# Mutating a minibinder against a bacterial DUF721 protein

The target is a bacterial DUF721 domain-containing protein, and the sequence used here may cover just one domain of it.

Target sequence: MSWNSFKNLAKQKTYQSHTWRQAKDSLVIEHANKLLLQMLGDQAENKAQVIYFKNKILTIAVLSDEVLARLTEDKEVFIAAINEHWQQSLVTDLHFLS

The site spans strands and neighboring helices, mixing hydrophobic side chains with polar and charged ones. We begin with a helical minibinder of 81 residues.

Starting binder: QDKLEEAARLYVDVFRLFATNPDPQLPRRKVRDAIRTVREYFEDDDEAESPAAQALVNAMLALLRFIDARAAKAKKKGKHQ

Modelled complex:
């Protein structure tokens, strides 16, 4: 095995690790948005969307004070549902943007 | 850091435009402009910011789908009148 082949393999594993992280984050966001639809019903599309996930915090765009109040009240239930689905403590808090 | 917050504000702006404008023309254009702006913000950023920026772009792309889906539903209801 040549030294250059080892270097190329190491770079490939690093790139694949970033790709897996991006894919997992995308799946967490998709699942969280499905949960929003279940909690908020038909109006979720016009009222709130999970937009990114960073540092164990989900950032949620919220356009309605009613939805903000509901999500704030049910925050721990929402986080628990995500973490139970993934069987990991992936999310520790929500950050709302309006 | 400031770029991510600014990009998230752009999302909120175009999301609000979608929610308050049933006609798809302006919201669609503004979402496309926002996507371009976010991609330019992060062209030279390090890898640590890239996943969140991509998630915002994906959220904006999903918003285009919501705009078009709502417009299609409105067109079907118009035919029944």
């Amino acid at each position: 095995m040549s030294w250059n082949s080892f270097k190329n393999l190491a770079k490939q594993k690093t790139y694949q690790s970033h790709t897996w992280r991006q894919a997992k984050d995308s799946l967490v966001i998709e699942h969280a948005n499905k949960l929003l639809l279940q909690m908020l019903g038909d109006q979720a599309e016009n009222k709130a969307q999970v937009i990114y996930f960073k540092n164990k915090i989900l950032t949620i765009a919220v356009l309605s004070d009613e939805v903000l109040a509901r999500l704030t009240e049910d925050k721990e239930v929402f986080i628990a549902a995500i973490n139970e689905h993934w069987q990991q403590s992936l999310v520790t808090d929500l950050h709302f943007l309006s | 850091q400031d770029k991510l917050e600014e990009a998230a504000r752009l999302y909120v702006d175009v999301f609000r435009l979608f929610a308050t404008n049933p006609d798809p023309q302006l919201p669609r254009r503004k979402v496309r402009d926002a996507i371009r702006t976010v991609r330019e913000y992060f062209e030279d950023d390090d890898e640590a910011e890239s996943p969140a920026a991509q998630a915002l772009v994906n959220a904006m792309l999903a918003l285009l789908r919501f705009i078009d889906a709502r417009a299609a539903k409105a067109k079907k209801k118009g035919k029944h009148q």

On binder helix 1, Tyr11 and Phe15 cover the target surface around Gln49, Ile51, Ala61 and Leu63. Binder helix 3 runs across target Ile51, Tyr52 and Lys54, reaching Gln22 in one direction and Glu45 in the other.

None of these binders was made or tested; all structures and outcomes are computed. Each mutant is built from, and compared with, the best design so far, called the template. Mutations always refer to the binder.

## 1. L4K and Y11A

Together, L4K and Y11A are predicted to destabilize the complex greatly. In the template, binder Leu4 rests against target Tyr52, and binder Tyr11 covers target Gln49, Ile51 and Ala61. The mutant cannot be placed reliably. Removing a ring and swapping leucine for a charged residue probably both cost hydrophobic contact.

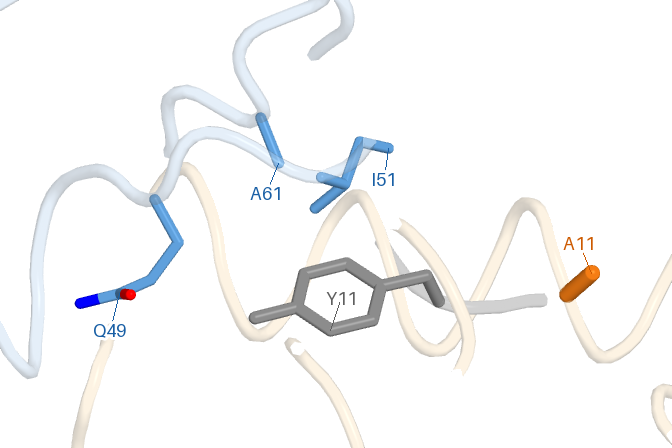
Y11A overlaid on the template's pose, with the old side chain gray, the new one orange, and target Gln49, Ile51 and Ala61 blue. Throughout, dashed lines are the polar contacts of just the one model drawn; the description keeps to bonds found in a majority of the models.

## 2. F15Y and A19S

Assuming the binder acquires F15Y and A19S, the modelled complex is far less stable. Binder Phe15 nestles among target residues Glu45 through Gln49, Ala61 and Leu63, while binder Ala19 grazes target Asn46 and Leu63. No dependable pose emerges for the mutant. Each mutation adds a hydroxyl, which may be costly to bury here.

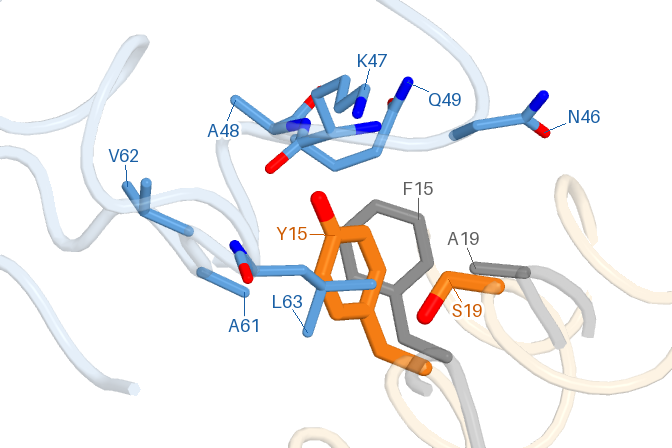
F15Y and A19S overlaid on the template's pose, with target Asn46 through Gln49 and Ala61 through Leu63.

## 3. A19Q and F66Y

If A19Q and F66Y are made, the binder is expected to bind far worse. Glutamine adds bulk where alanine skims target Asn46 and Leu63, and tyrosine adds a hydroxyl to the ring lying against target Glu45 and Gln49. Crowding is plausible, but the mutant's placement is too uncertain to show it.

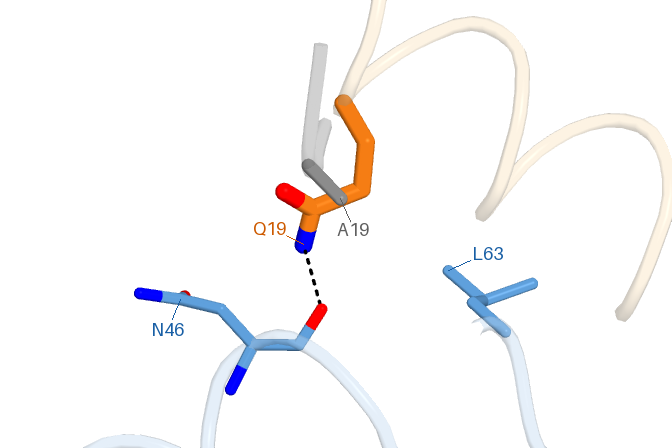
A19Q beside target Asn46 and Leu63.

## 4. Y11F and F15L

With Y11F and F15L, predicted binding goes down sharply. Both original rings touch target Gln49 and Ala61, and the mutant has no trustworthy pose. Binder position 11 loses only a hydroxyl, whereas position 15 loses a broad, flat ring that leucine may be unable to replace. This pair alone cannot separate the two effects.

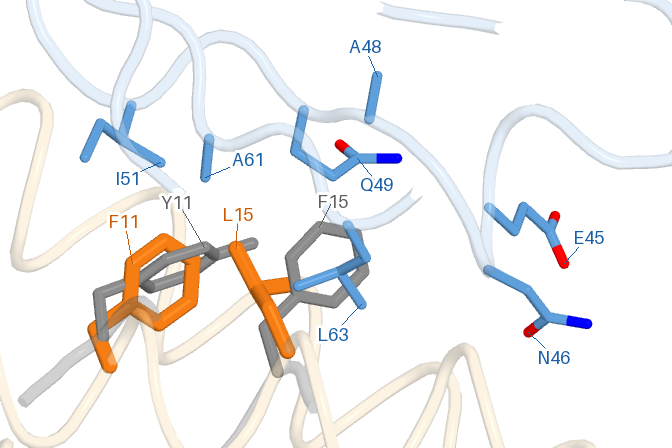
F15L and Y11F overlaid on the template's pose, with target residues including Asn46, Gln49, Ile51, Ala61 and Leu63.

## 5. V12R and R16W

The computed outcome of V12R and R16W is a strongly destabilized complex. Binder Val12 meets target Leu97 and Ser98, and binder Arg16 lies along target Leu63. The new contacts cannot be established. A long, charged arginine may fit poorly in valine's place, and rigid tryptophan cannot bend around a surface as arginine can.

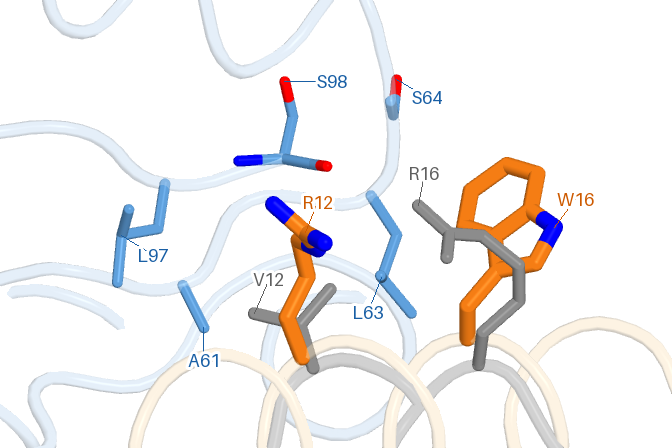
V12R and R16W overlaid on the template's pose, with target Ala61, Leu63, Ser64, Leu97 and Ser98.

## 6. P51S and R70W

Once the binder acquires P51S and R70W, the complex is predicted to be much less stable. Binder Pro51 leans on target Gln22, while binder Arg70 only brushes target Asn46. The mutant finds no convincing arrangement. Serine offers less nonpolar surface than proline, and tryptophan trades a charge for bulk, so either could be responsible.

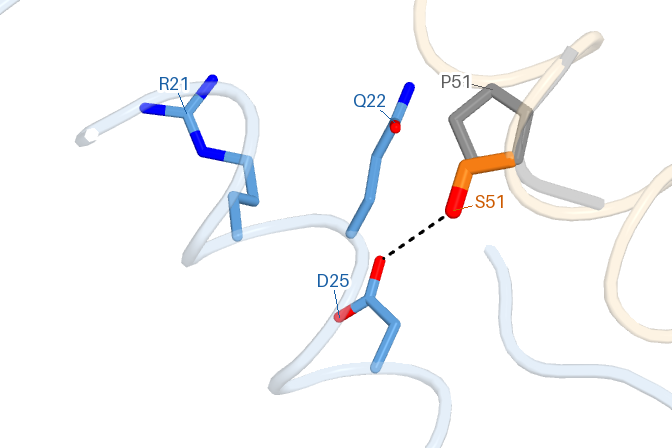
P51S near target Arg21, Gln22 and Asp25.

## 7. Y11L and F66M

Making Y11L and F66M gives a binder expected to bind much worse. One aromatic ring is removed from target Gln49, Ile51 and Ala61, and another from target Glu45 and Gln49, leaving the binding mode uncertain. Both replacements are hydrophobic, which suggests that shape also matters at one or both positions.

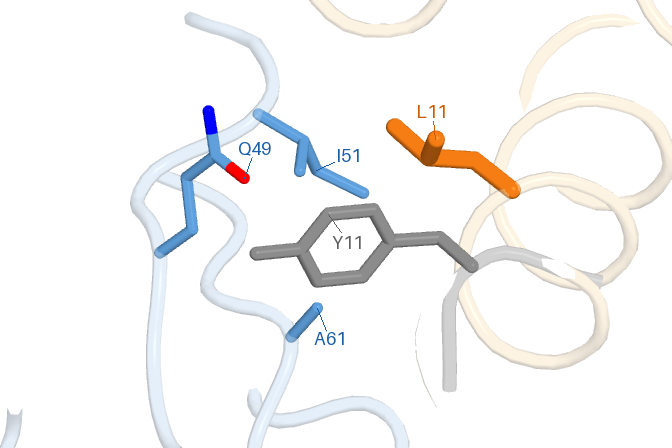
Y11L with target Gln49, Ile51 and Ala61.

## 8. P51F and A62Q

With P51F and A62Q, predicted binding goes up. Where binder Pro51 meets only target Gln22, the new phenylalanine also reaches target His18 and Arg21. An aromatic face can lie against histidine and the long side chains of arginine and glutamine, so even a polar helix offers useful packing.

Binder position 62 makes no lasting target contact before or after. That makes P51F the likelier contributor, although it is not tested alone. Both mutations enter the template.

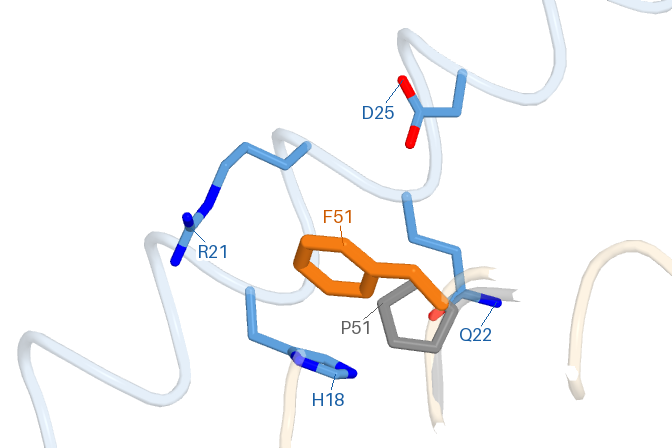
P51F with target His18, Arg21, Gln22 and Asp25.

## 9. E47L and L56M

E47L and L56M destabilize the modelled complex. In the new template, binder Glu47 touches target His18 and forms a salt bridge with target Arg21. Leucine keeps the first contact but cannot pair with a charge. Binder Met56 retains leucine's contacts with target Ile51 and Tyr52, though binder Ala52 parts from that tyrosine. Either loss could contribute.

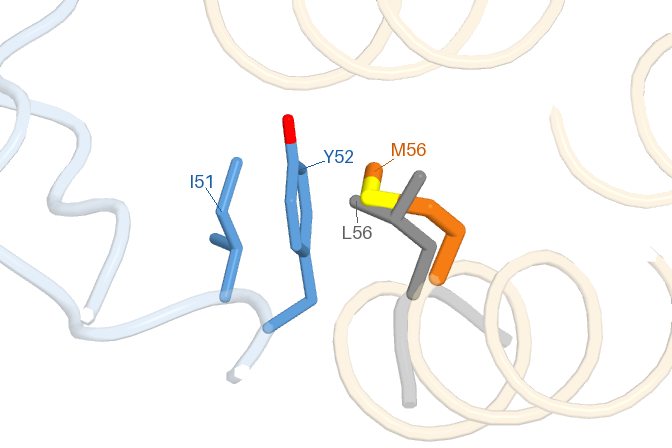
L56M against target Ile51 and Tyr52.

## 10. A19L and E47D

Assuming the binder takes on A19L and E47D, the predicted complex is far less stable. Binder Leu19 sits more fully against target Asn46, but binder Phe15 loses target Glu45 and binder Phe66 loses target Gln49, perhaps because leucine displaces its neighbors. Binder Asp47 keeps its charge yet holds neither target His18 nor Arg21, probably because it is shorter than glutamate.

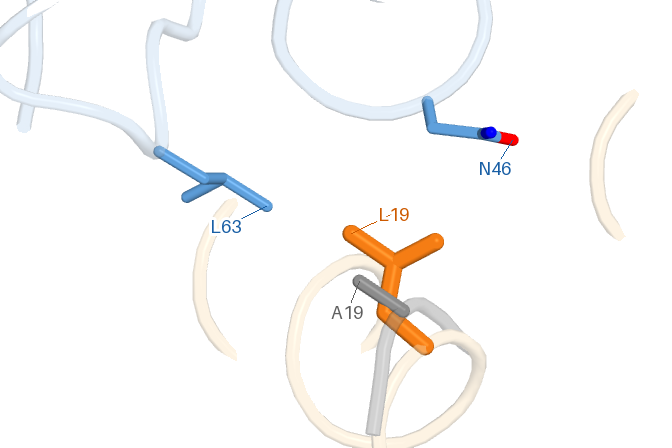
A19L beside target Asn46 and Leu63.

## 11. Y11T and F18W

If Y11T and F18W are introduced, the binder is predicted to bind far worse. Threonine is probably too short to span target Gln49, Ile51 and Ala61 as tyrosine does, while tryptophan enlarges the ring next to target Asn46. Without a credible pose for the mutant, neither explanation can be confirmed.

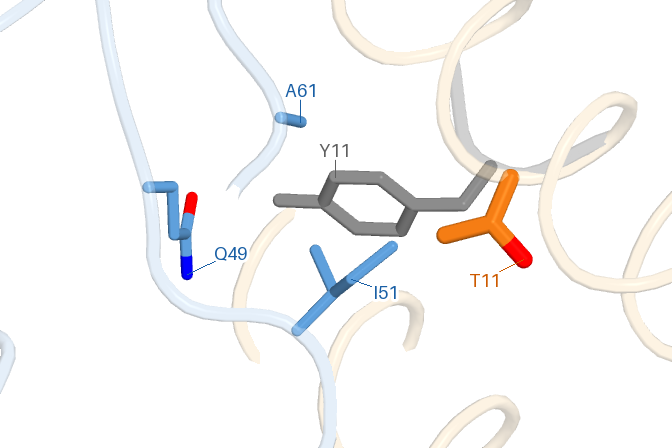
Y11T with target Gln49, Ile51 and Ala61.

## 12. F15Y and S50A

For F15Y with S50A, computed binding goes down. Binder Tyr15 gains hydrogen bonds to the backbone of target Lys47 and Ala48 but loses contact with target Glu45. Binder position 50 has no stable target partner in either form, while binder Ala52 and Leu56 both lose target Tyr52. New hydrogen bonds may not repay the cost of stripping water from a hydroxyl and disturbing the packing.

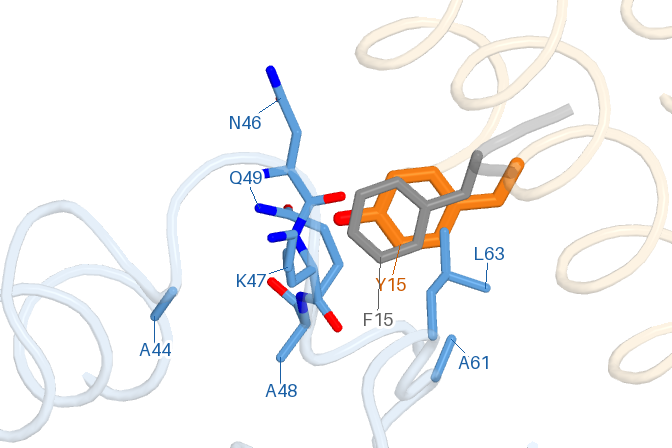
F15Y among target Ala44, Asn46 through Gln49, Ala61 and Leu63.

## 13. A48D and A55H

The predicted outcome of A48D and A55H is a stabilized complex. Binder Ala48 has no persistent partner, whereas aspartate forms a salt bridge with target Arg21. At binder position 55, histidine keeps alanine's contact with target Tyr52 and extends to Asp25, Ile29 and Phe53. It also hydrogen-bonds to target Gln22, Asp25 and the backbone of Phe53.

A ring that can both donate and accept hydrogen bonds seems well suited to this partly polar junction of helix and strand. The benefit belongs to the pair, and both mutations join the template.

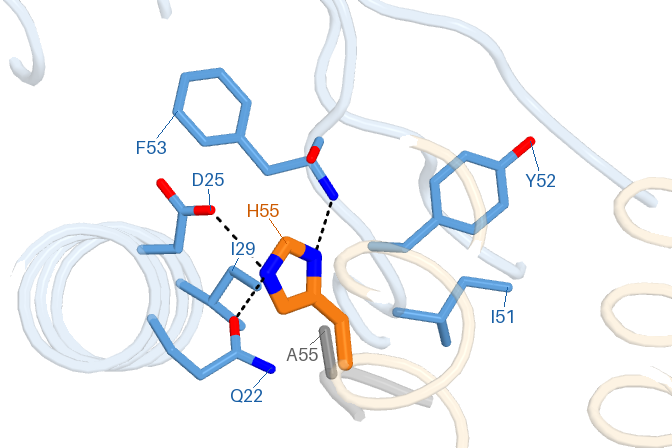
A55H among target Gln22, Asp25, Ile29, Ile51, Tyr52 and Phe53.

## 14. L10R and A19S

Should the binder acquire L10R and A19S, the complex is expected to be less stable. Neither residue at binder position 10 engages the target consistently. Binder Ser19 turns a glancing contact into a hydrogen bond with the backbone of target Asn46, and binder Val12 gains target Ala61. However, binder Phe15 and Phe66 lose target Glu45, and binder Leu56 loses target Tyr52. The lost packing may outweigh the gains.

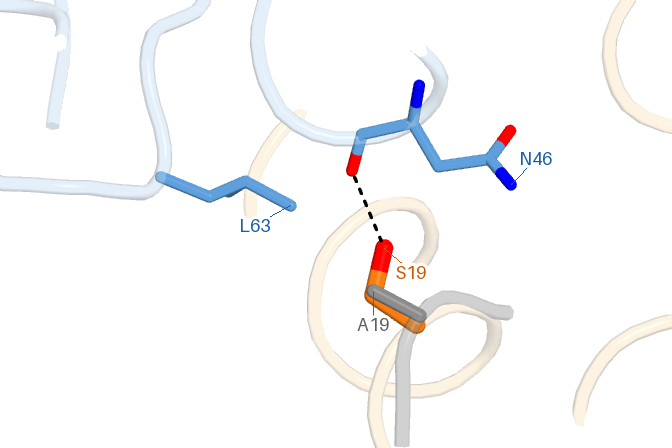
A19S beside target Asn46 and Leu63.

## 15. Y11F and E49D

If Y11F and E49D are made, the binder is predicted to bind about equally well. Binder Phe11 still covers target Gln49, Ile51 and Ala61, and binder Asp49 preserves the salt bridge to target Lys54. Binder Arg9 gains contact with target Leu97, while binder Ala52 loses target Lys54. The template is kept.

The tyrosine hydroxyl appears dispensable. This points toward F15L as the problem in mutant 4, although that mutant has a different template.

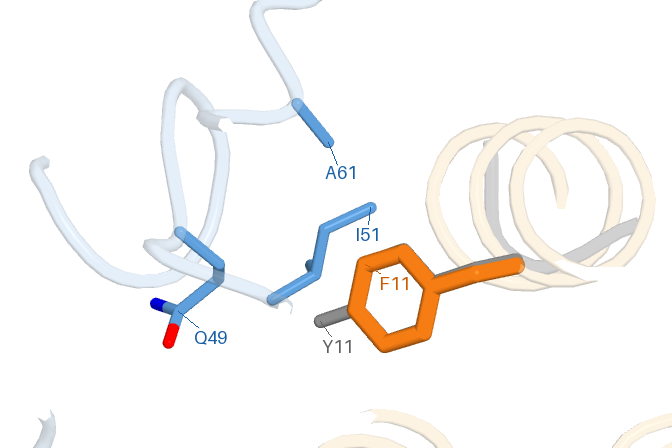
Y11F with target Gln49, Ile51 and Ala61.

## 16. E49D and A74R

With E49D and A74R, modelled binding stays roughly put, and the template is unchanged. Binder Asp49 again pairs with target Lys54, and binder Ala52 again loses touch with that lysine. Binder position 74 has no sustained target contact as alanine or arginine. This salt bridge apparently accepts either length of acid.

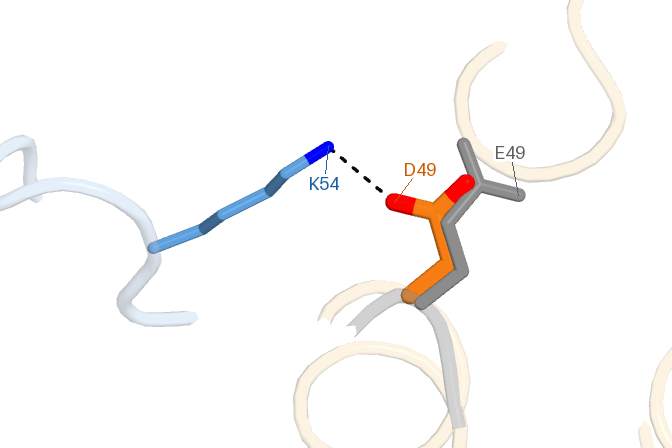
E49D next to target Lys54.

## 17. F51Y and Q54V

F51Y and Q54V are predicted to destabilize the complex. Binder Tyr51 keeps target Gln22 but loses His18 and Arg21, and binder Val54 scarcely reaches target Gln22, against which the original glutamine rests. Binder Glu49 and Ala52 both lose target Lys54, and binder His55 loses its hydrogen bond to target Asp25. One or both mutations may shift this end of the helix.

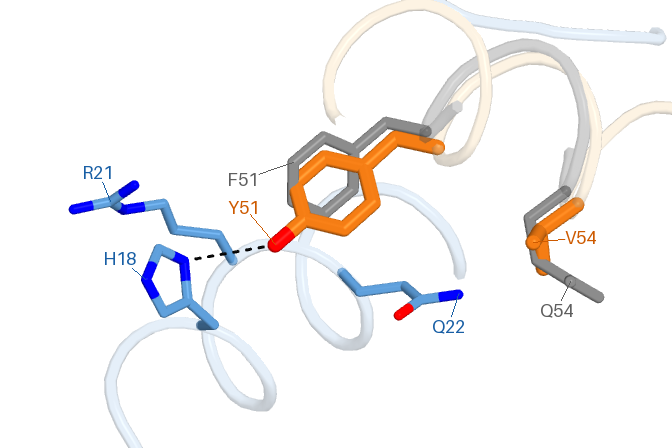
F51Y and Q54V with target His18, Arg21 and Gln22.

## The final design and what the target wants

The best design is mutant 13, which carries A48D, P51F, A55H and A62Q. It is predicted to bind far better than the starting binder, and its interface is modelled with confidence.

Final binder: QDKLEEAARLYVDVFRLFATNPDPQLPRRKVRDAIRTVREYFEDDDEDESFAAQHLVNAMLQLLRFIDARAAKAKKKGKHQ

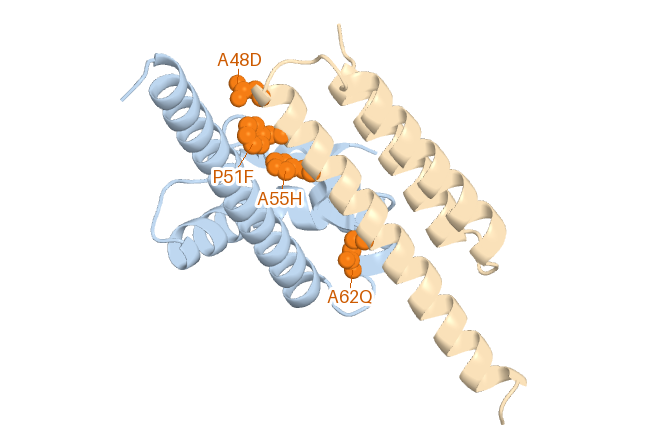
The final complex, with the target pale blue, the binder pale orange, and the side chains changed by A48D, P51F, A55H and A62Q as orange spheres.

On binder helix 1, the predictions favor tyrosine or phenylalanine at position 11, over target Gln49, Ile51 and Ala61. They also favor phenylalanine at 15, between target Asn46 and Leu63, with a small alanine nearby at 19. Binder Leu4, Val12, Leu56 and Phe66 supply surrounding hydrophobic contact.

On binder helix 3, they favor phenylalanine at 51 against target His18, Arg21 and Gln22, and histidine at 55 between target Asp25 and Phe53. Acids complement the target's positive charges: aspartate at 48 for Arg21, and either acid at 49 for Lys54.

Because mutations come in pairs, the cautions for single positions are inferences. The predictions argue against removing the rings at binder positions 11 and 15, enlarging Ala19, replacing Glu47 with leucine or aspartate, or adding hydroxyls to Phe15, Phe51 or Phe66. They favor new hydrogen bonds where the existing packing is preserved.